The target was a DUF4296 domain-containing protein from Pedobacter.

Target sequence: MALVALAGCRQKMPPNIIAPDKMQNILYDIHVADGYISMIAMADSSRKVAAAYYKGVYKKFGIDSAKYAQSMNYYYKHPQDLEKMYKSIAQRLGKQQKAMEKADSIAKSKRKFVPAVK

Starting minibinder sequence: LSGLSPEDRRETLDRTIKAVDLAIKIIKTLVKIDNGEPIDPAEVERLLGVPVPPGGAVAELKKVLREAAAAL

Predicted complex (target, then binder):
Amino acid sequence: MALVALAGCRQKMPPNIIAPDKMQNILYDIHVADGYISMIAMADSSRKVAAAYYKGVYKKFGIDSAKYAQSMNYYYKHPQDLEKMYKSIAQRLGKQQKAMEKADSIAKSKRKFVPAVK
Amino acid sequence: LSGLSPEDRRETLDRTIKAVDLAIKIIKTLVKIDNGEPIDPAEVERLLGVPVPPGGAVAELKKVLREAAAAL
């Protein structure tokens, strides 16, 4: 039982596949980078900024583009696992959005008396 | 990220959320295919904004969706 389970788990997952928790953090940073890159206008400038940003993400997590691509190729063939990662990413982004909205509201309340009644 | 103006941070976050929401829809459709659930090619076409082969075999639709997911 234990020997077969260990061998089976090892044989099911190819080497160099990024673990799910690490992968979702990488994907979070990649999507944030893409959100920023989509905001800057110039095509040549965007490509250079994108390359530098992705290289920085890979360095942060101790991976390279080949390991990232290999892991994505694995995970899109296991979409239930990928769905869990993306739901966690979306929840994290939603928390950041709410935090930003709260910070804006606190800054405005320091001015006092800006009634926004319709 | 932290060096952006508040407006640029908000715009970045909004674009990121929209892209992740689309990714989730693509991934959910792939899960349906893996589960053997029926999918409507017209819904996939609307989701991706590209033509999907009419009467397409499940393999063709799966390929289109996996290519979209790989581009995430």

All structures and effects described here are model predictions, and none has been tested experimentally.

## Variant 1: R15S/T16F/V31N

The complex with the binder bearing R15S/T16F/V31N was predicted to be far looser than with the starting sequence, which remained the parent. Binder S15 lost arginine's hydrogen bonds to target S38 and its packing against M39. Binder F16 reached target Y28 and I89 but gave up a hydrogen bond to the H31 backbone, while binder N31 added hydrogen bonds to target Q80 and E83. The lost bonds or the bulky ring may have outweighed these gains.

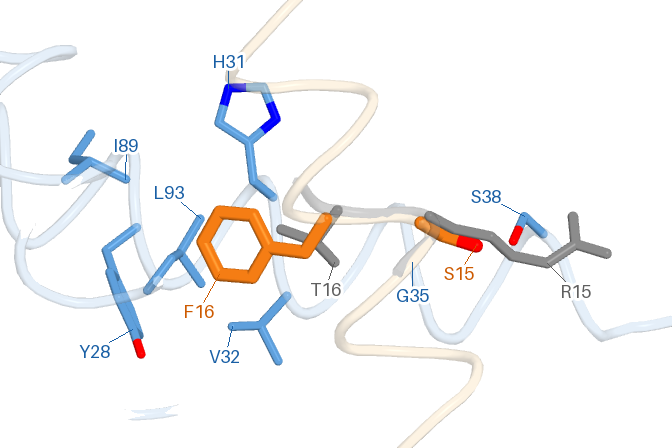
T16F and R15S beside target Y28, H31, V32, G35, S38, I89 and L93, with old side chains gray, new ones orange and target residues blue. In every panel, a dashed line is a polar contact in that particular model; the description keeps to bonds found in a majority of the models.

## Variant 2: K28E/E45Q/L72V

Under K28E/E45Q/L72V, predicted affinity held steady, and the parent sequence was kept. Binder E28 replaced a like-charge pairing with target K87 by a salt bridge, but lay near the acidic target E83, so attraction and repulsion may have cancelled. Binder positions 45 and 72 made little or no contact.

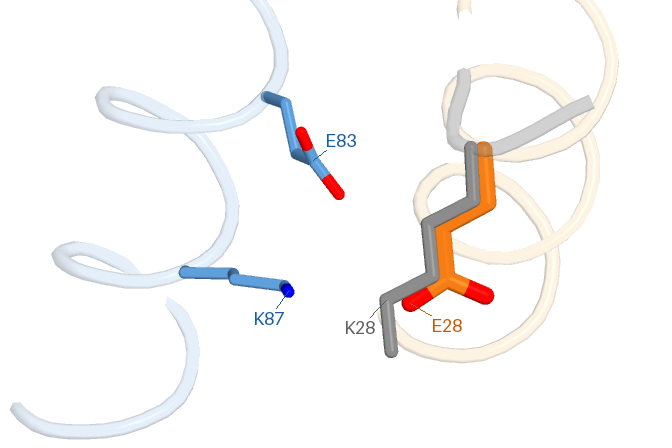
K28E with target E83 and K87.

## Variant 3: R9L/E11W

The R9L/E11W mutations left computed affinity essentially unchanged and were not retained. Binder W11 rested against target M39 as glutamate had, and position 9 still only grazed target M100. Neither hydrophobic side chain found a new partner.

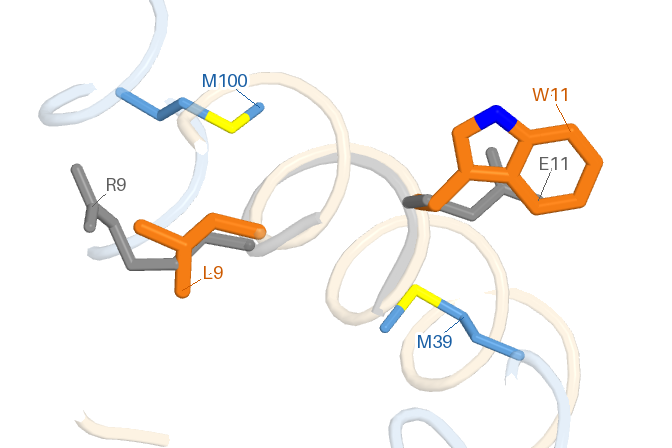
E11W and R9L with target M39 and M100.

## Variant 4: D8L/A69L/L72V

The modelled complex bearing D8L/A69L/L72V was far tighter, and this variant became the parent sequence. Binder L69 packed against target Y76, which alanine had only brushed. Binder L8 kept aspartate's contact with target M39, and V72 only skimmed target H31. Better nonpolar coverage of the tyrosine ring may have helped, but no mutation was tested alone.

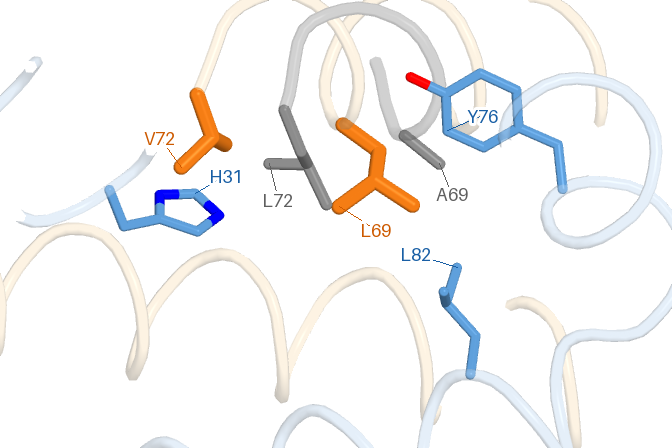
L72V and A69L with target H31, Y76 and L82, the old binder superimposed on the new pose.

## Variant 5: E7N/L8G/R9A

Under E7N/L8G/R9A, expected affinity stayed level, and the parent sequence stood. Shortening binder residues 8 and 9 largely removed their packing against target M39 and M100, respectively, while position 7 had no stable contact. These side chains, early in the first helix, appeared dispensable.

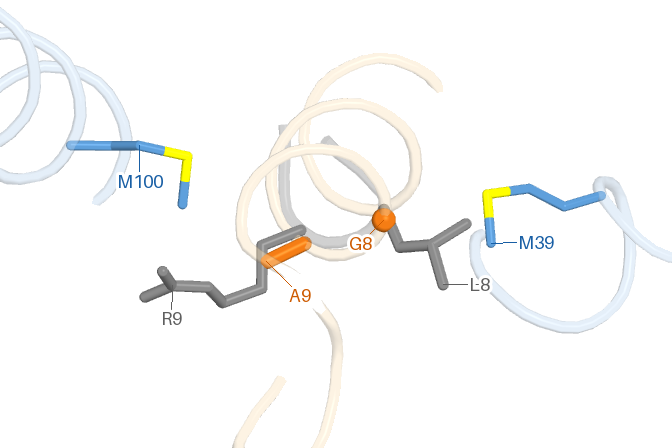
L8G and R9A near target M39 and M100.

## Variant 6: L8D/R15K

Introducing L8D/R15K made no appreciable difference to predicted affinity, and neither mutation was kept. Binder K15 still lay against target M39 but lacked arginine's hydrogen bonds to S38, suggesting that their loss alone did not explain variant 1. The tolerated return to binder D8 also argued against D8L as the main source of the gain in variant 4.

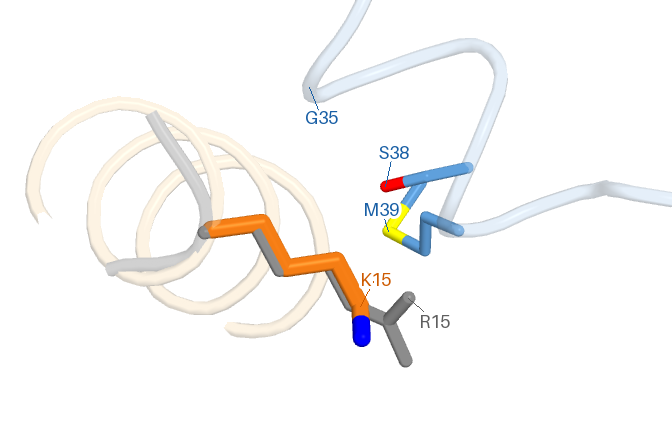
R15K with target G35, S38 and M39.

## Variant 7: L1A/I27G/L30R

The complex bearing L1A/I27G/L30R was predicted to be about as tight as with the parent sequence, which was retained. Binder G27 gave up packing against target P79, L82, E83 and Y86, and binder A1 withdrew from target V32. Binder R30 kept leucine's contact with target P79 and also reached Y76, hydrogen bonding to its backbone. This, with new contacts from binder V20, I24 and K28, may have offset the losses.

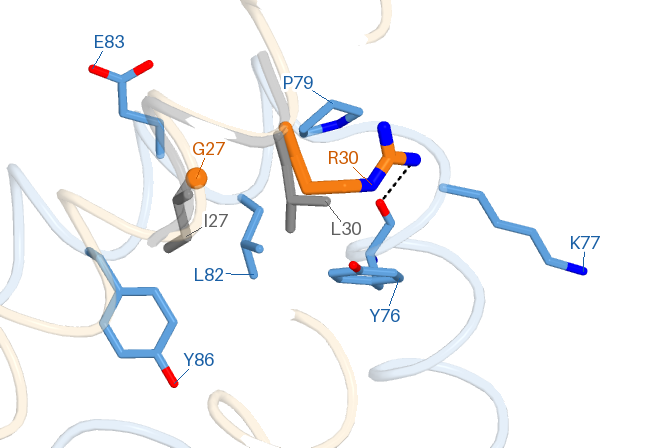
I27G and L30R with target Y76, K77, P79, L82, E83 and Y86.

## Variant 8: V20G/A23Y

Under V20G/A23Y, computed affinity fell sharply, and the variant was discarded. Binder V20 had nestled among target H31, I89, A90 and L93, whereas glycine made no lasting contact. Binder Y23 added target H31 to the existing contact with Y86. Glycine plausibly left a cavity and destabilized the helix, although crowding by the new tyrosine could also have contributed.

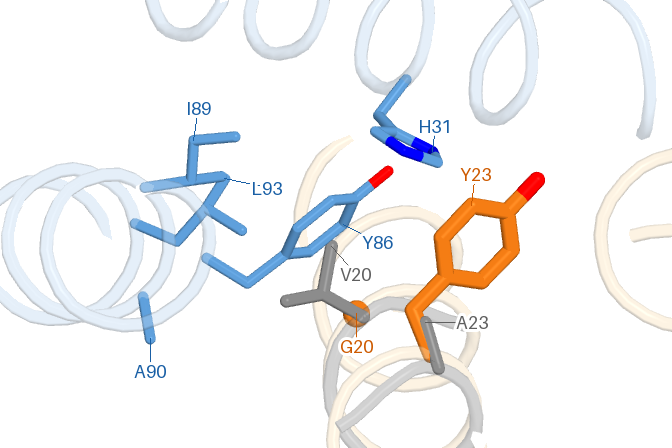
V20G and A23Y with target H31, Y86, I89, A90 and L93.

## Variant 9: R9S/K28E/E60D

The R9S/K28E/E60D mutations kept modelled affinity where it was and were not adopted. As in variant 2, binder E28 formed a salt bridge with target K87 at the price of approaching E83. Binder S9 lost most of its contact with target M100, and position 60 had no steady partner before or after.

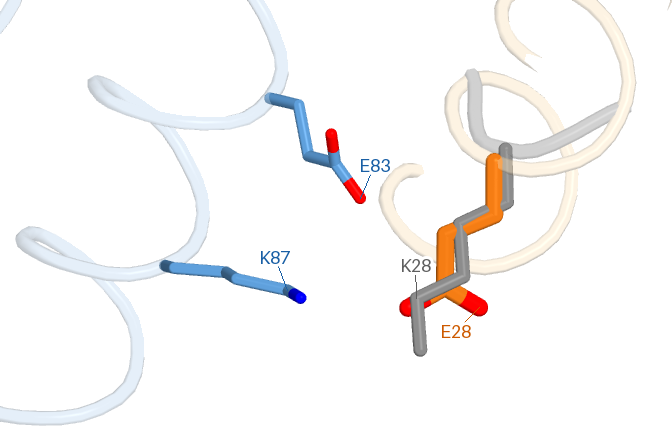
K28E beside target E83 and K87.

## Variant 10: L4Q/V20T/K28V

With L4Q/V20T/K28V, the predicted complex was neither tighter nor looser, so the parent sequence remained. Binder T20 held on to target H31 and L93, though not I89 and A90; being branched like valine, threonine probably filled enough of the site. Binder Q4 lost contact with target Y36, which binder L8 picked up, and V28 removed the positive charge near target K87.

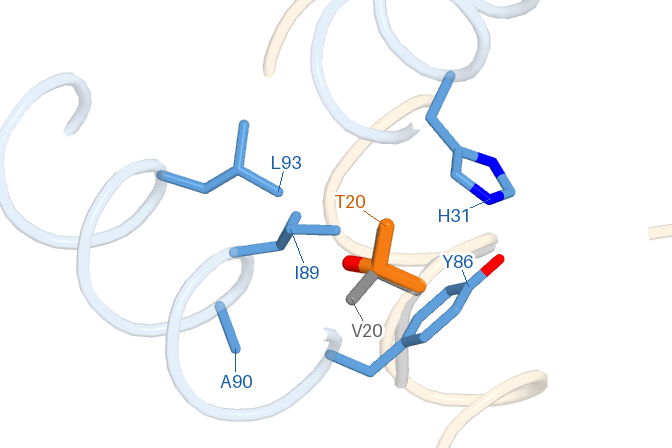
V20T with target H31, Y86, I89, A90 and L93.

## Variant 11: L8D/K25E/L69V

Under L8D/K25E/L69V, predicted affinity went down, and the mutations were dropped. Binder D8 and V69 still met target M39 and Y76, respectively, and position 25 had no stable contact, so the contacts did not explain the decline. Because L8D had been tolerated in variant 6, the shorter residue 69 or the charge reversal at 25 was the likelier cause.

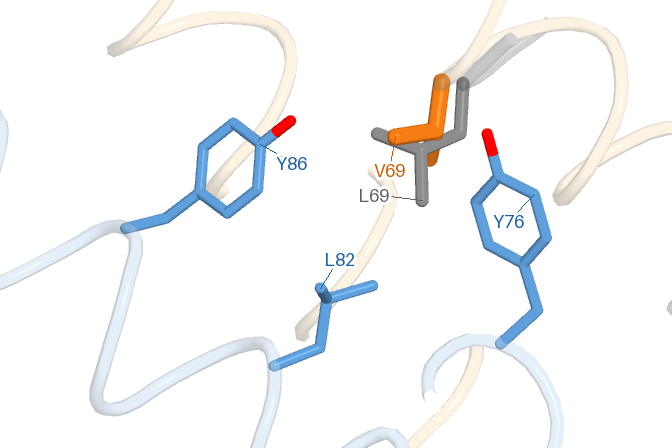
L69V with target Y76, L82 and Y86.

## Variant 12: R9S/I39V

The R9S/I39V pair left expected affinity unchanged and was not carried forward. Binder S9 only brushed target M39 and M100, again suggesting that arginine's packing there mattered little. Binder residue 39 lay in a loop without steady target contact.

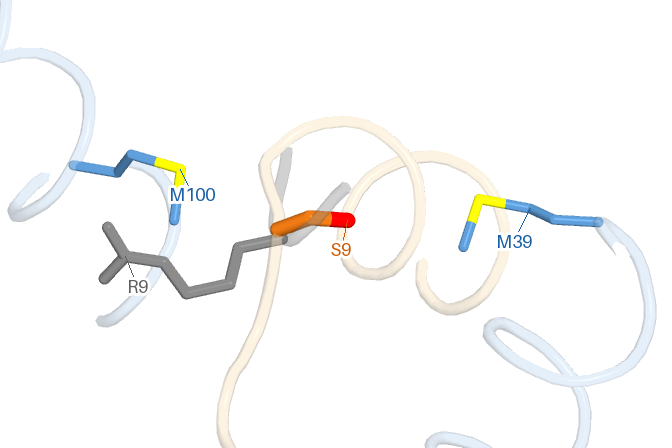
R9S with target M39 and M100.

## Variant 13: L1W/R10H

The complex bearing L1W/R10H was computed to be far looser, and the parent sequence was kept. Binder R10 had lain along target M100 and formed a salt bridge with D104, but histidine retained only a glancing contact with D104. Binder W1 met target V32 as leucine had. Either histidine's shorter reach or tryptophan's bulk could have been responsible.

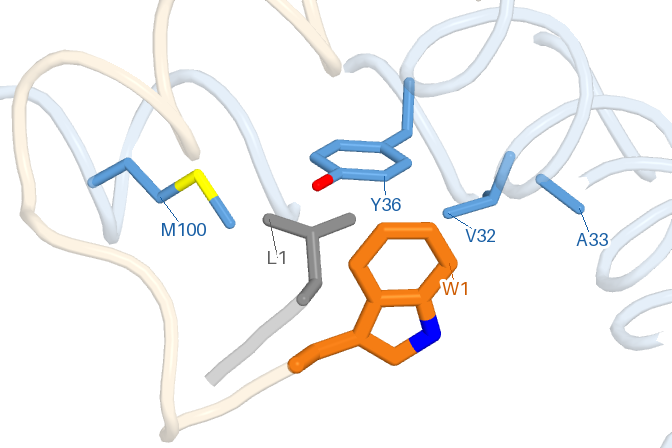
L1W with target V32, A33, Y36 and M100.

## Variant 14: R10M/L13I/D34G

Under R10M/L13I/D34G, modelled affinity held steady, leaving the parent sequence in place. Binder M10 lost the salt bridge but packed against target M100, E101 and D104, suggesting that a long, flexible side chain could serve without a charge. Binder I13 preserved the contacts with target L93, Q96, Q97 and M100, while binder G34 no longer reached target P79.

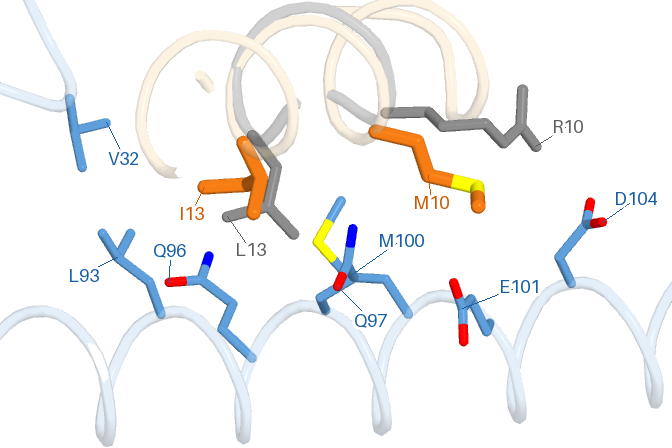
L13I and R10M with target V32, L93, Q96, Q97, M100, E101 and D104.

## Variant 15: D34H/P54E

The D34H/P54E mutations raised predicted affinity and were taken into the parent sequence. Binder H34 lay against target P79 as aspartate had, and loop residue 54 still had no stable contact. Elsewhere, binder A57 gained packing against target H31 and a backbone hydrogen bond to target D34, and binder K28 met target E83. Binder T12 and L69 lost contact with target G35 and Y76, respectively. Removing the rigid proline may have let the third helix settle differently, although the two mutations were not separated.

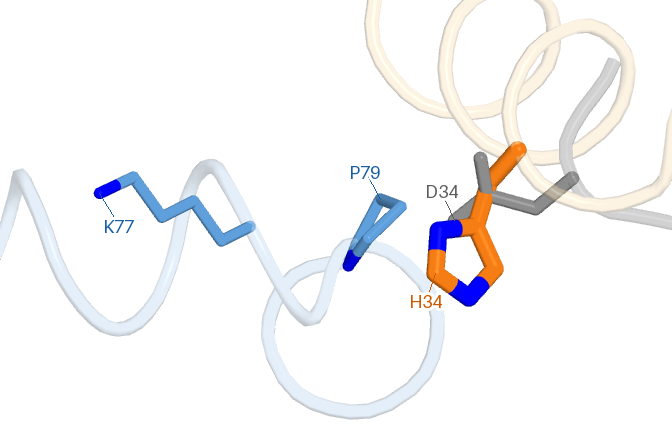
D34H with target K77 and P79.

## Variant 16: V20W/I27R/G56S

The complex bearing V20W/I27R/G56S was predicted to be far looser, and the variant was set aside. The binder could not be placed reliably, so its new contacts were unknown. Tryptophan may have been too large for the site of binder V20, and arginine ill suited to replace binder I27 against target L82 and Y86. Binder G56 had only grazed target D34 and Y54.

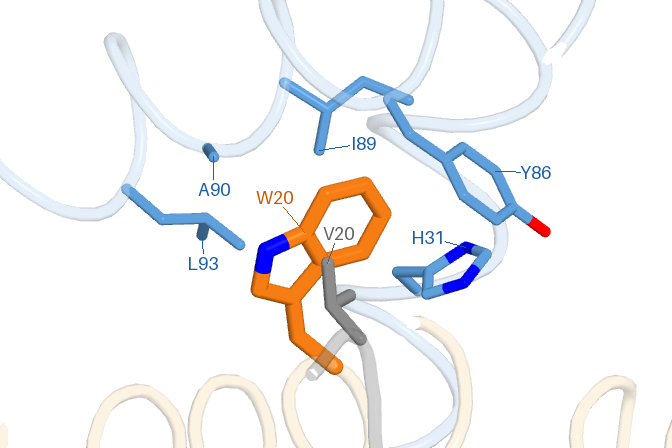
V20W with target H31, Y86, I89, A90 and L93.

## Variant 17: L4Y/I27R/V64I

Under L4Y/I27R/V64I, computed affinity dropped steeply, and the parent sequence stood. Binder Y4 and I64 kept the contacts with target Y36 and Y76, respectively. Binder R27 touched target L82 and E83 but lost Y86, and neighboring binder L30 parted from target P79. Since glycine had been tolerated at position 27, a long, charged side chain on this partly nonpolar surface seemed a likelier problem than lost packing, though I27R was never isolated.

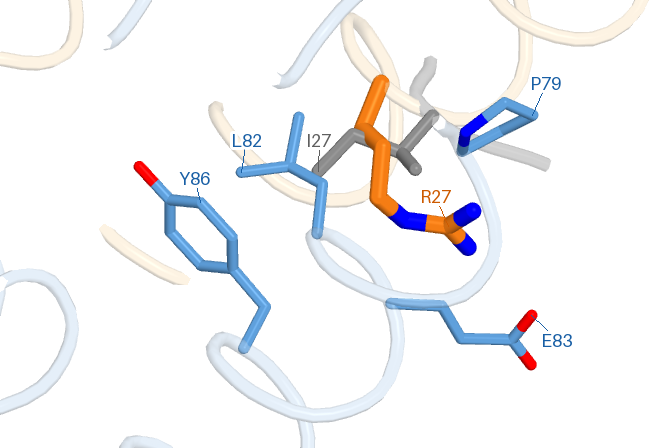
I27R with target P79, L82, E83 and Y86.

## What the predictions favored

The best design was variant 15, which carried D8L/D34H/P54E/A69L/L72V and was predicted to bind far more tightly than the starting sequence.

Final sequence: LSGLSPELRRETLDRTIKAVDLAIKIIKTLVKIHNGEPIDPAEVERLLGVPVPEGGAVAELKKVLREALAAV

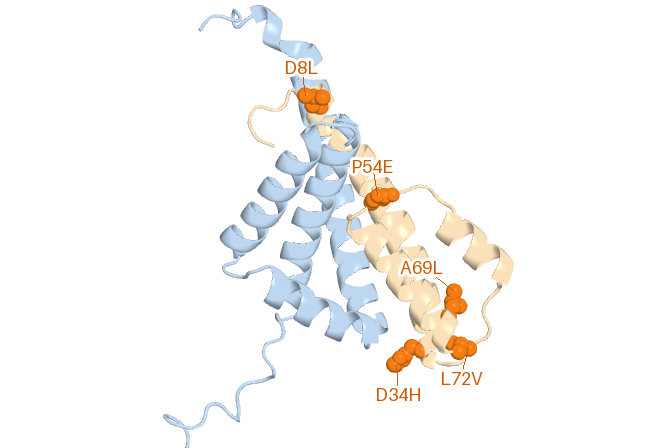
The final complex, with the target pale blue, the binder pale orange and side chains that differ from the start as orange spheres.

The predictions favored a first binder helix presenting modest, mostly nonpolar side chains (L13, T16, I17, V20, A23, I24 and I27) to the target surface around H31, Y86 and L93. Binder position 20 appeared to need a small branched residue such as valine or threonine, and position 10 a long one, such as arginine or methionine, able to reach target M100 and D104. Both gains accompanied new contacts from the binder's third helix, which ended with A57 against target H31 and D34, and binder E60, L61 and V64 against target Y76. Binder positions 8, 9 and 28 were permissive, and a salt bridge from 28 brought no evident benefit.

Because mutations always came in groups, the cautions are inferences. The predictions disfavored binders with glycine or tryptophan at 20, arginine at 27 or histidine at 10, and those with a large aromatic residue at 1, 16 or 23.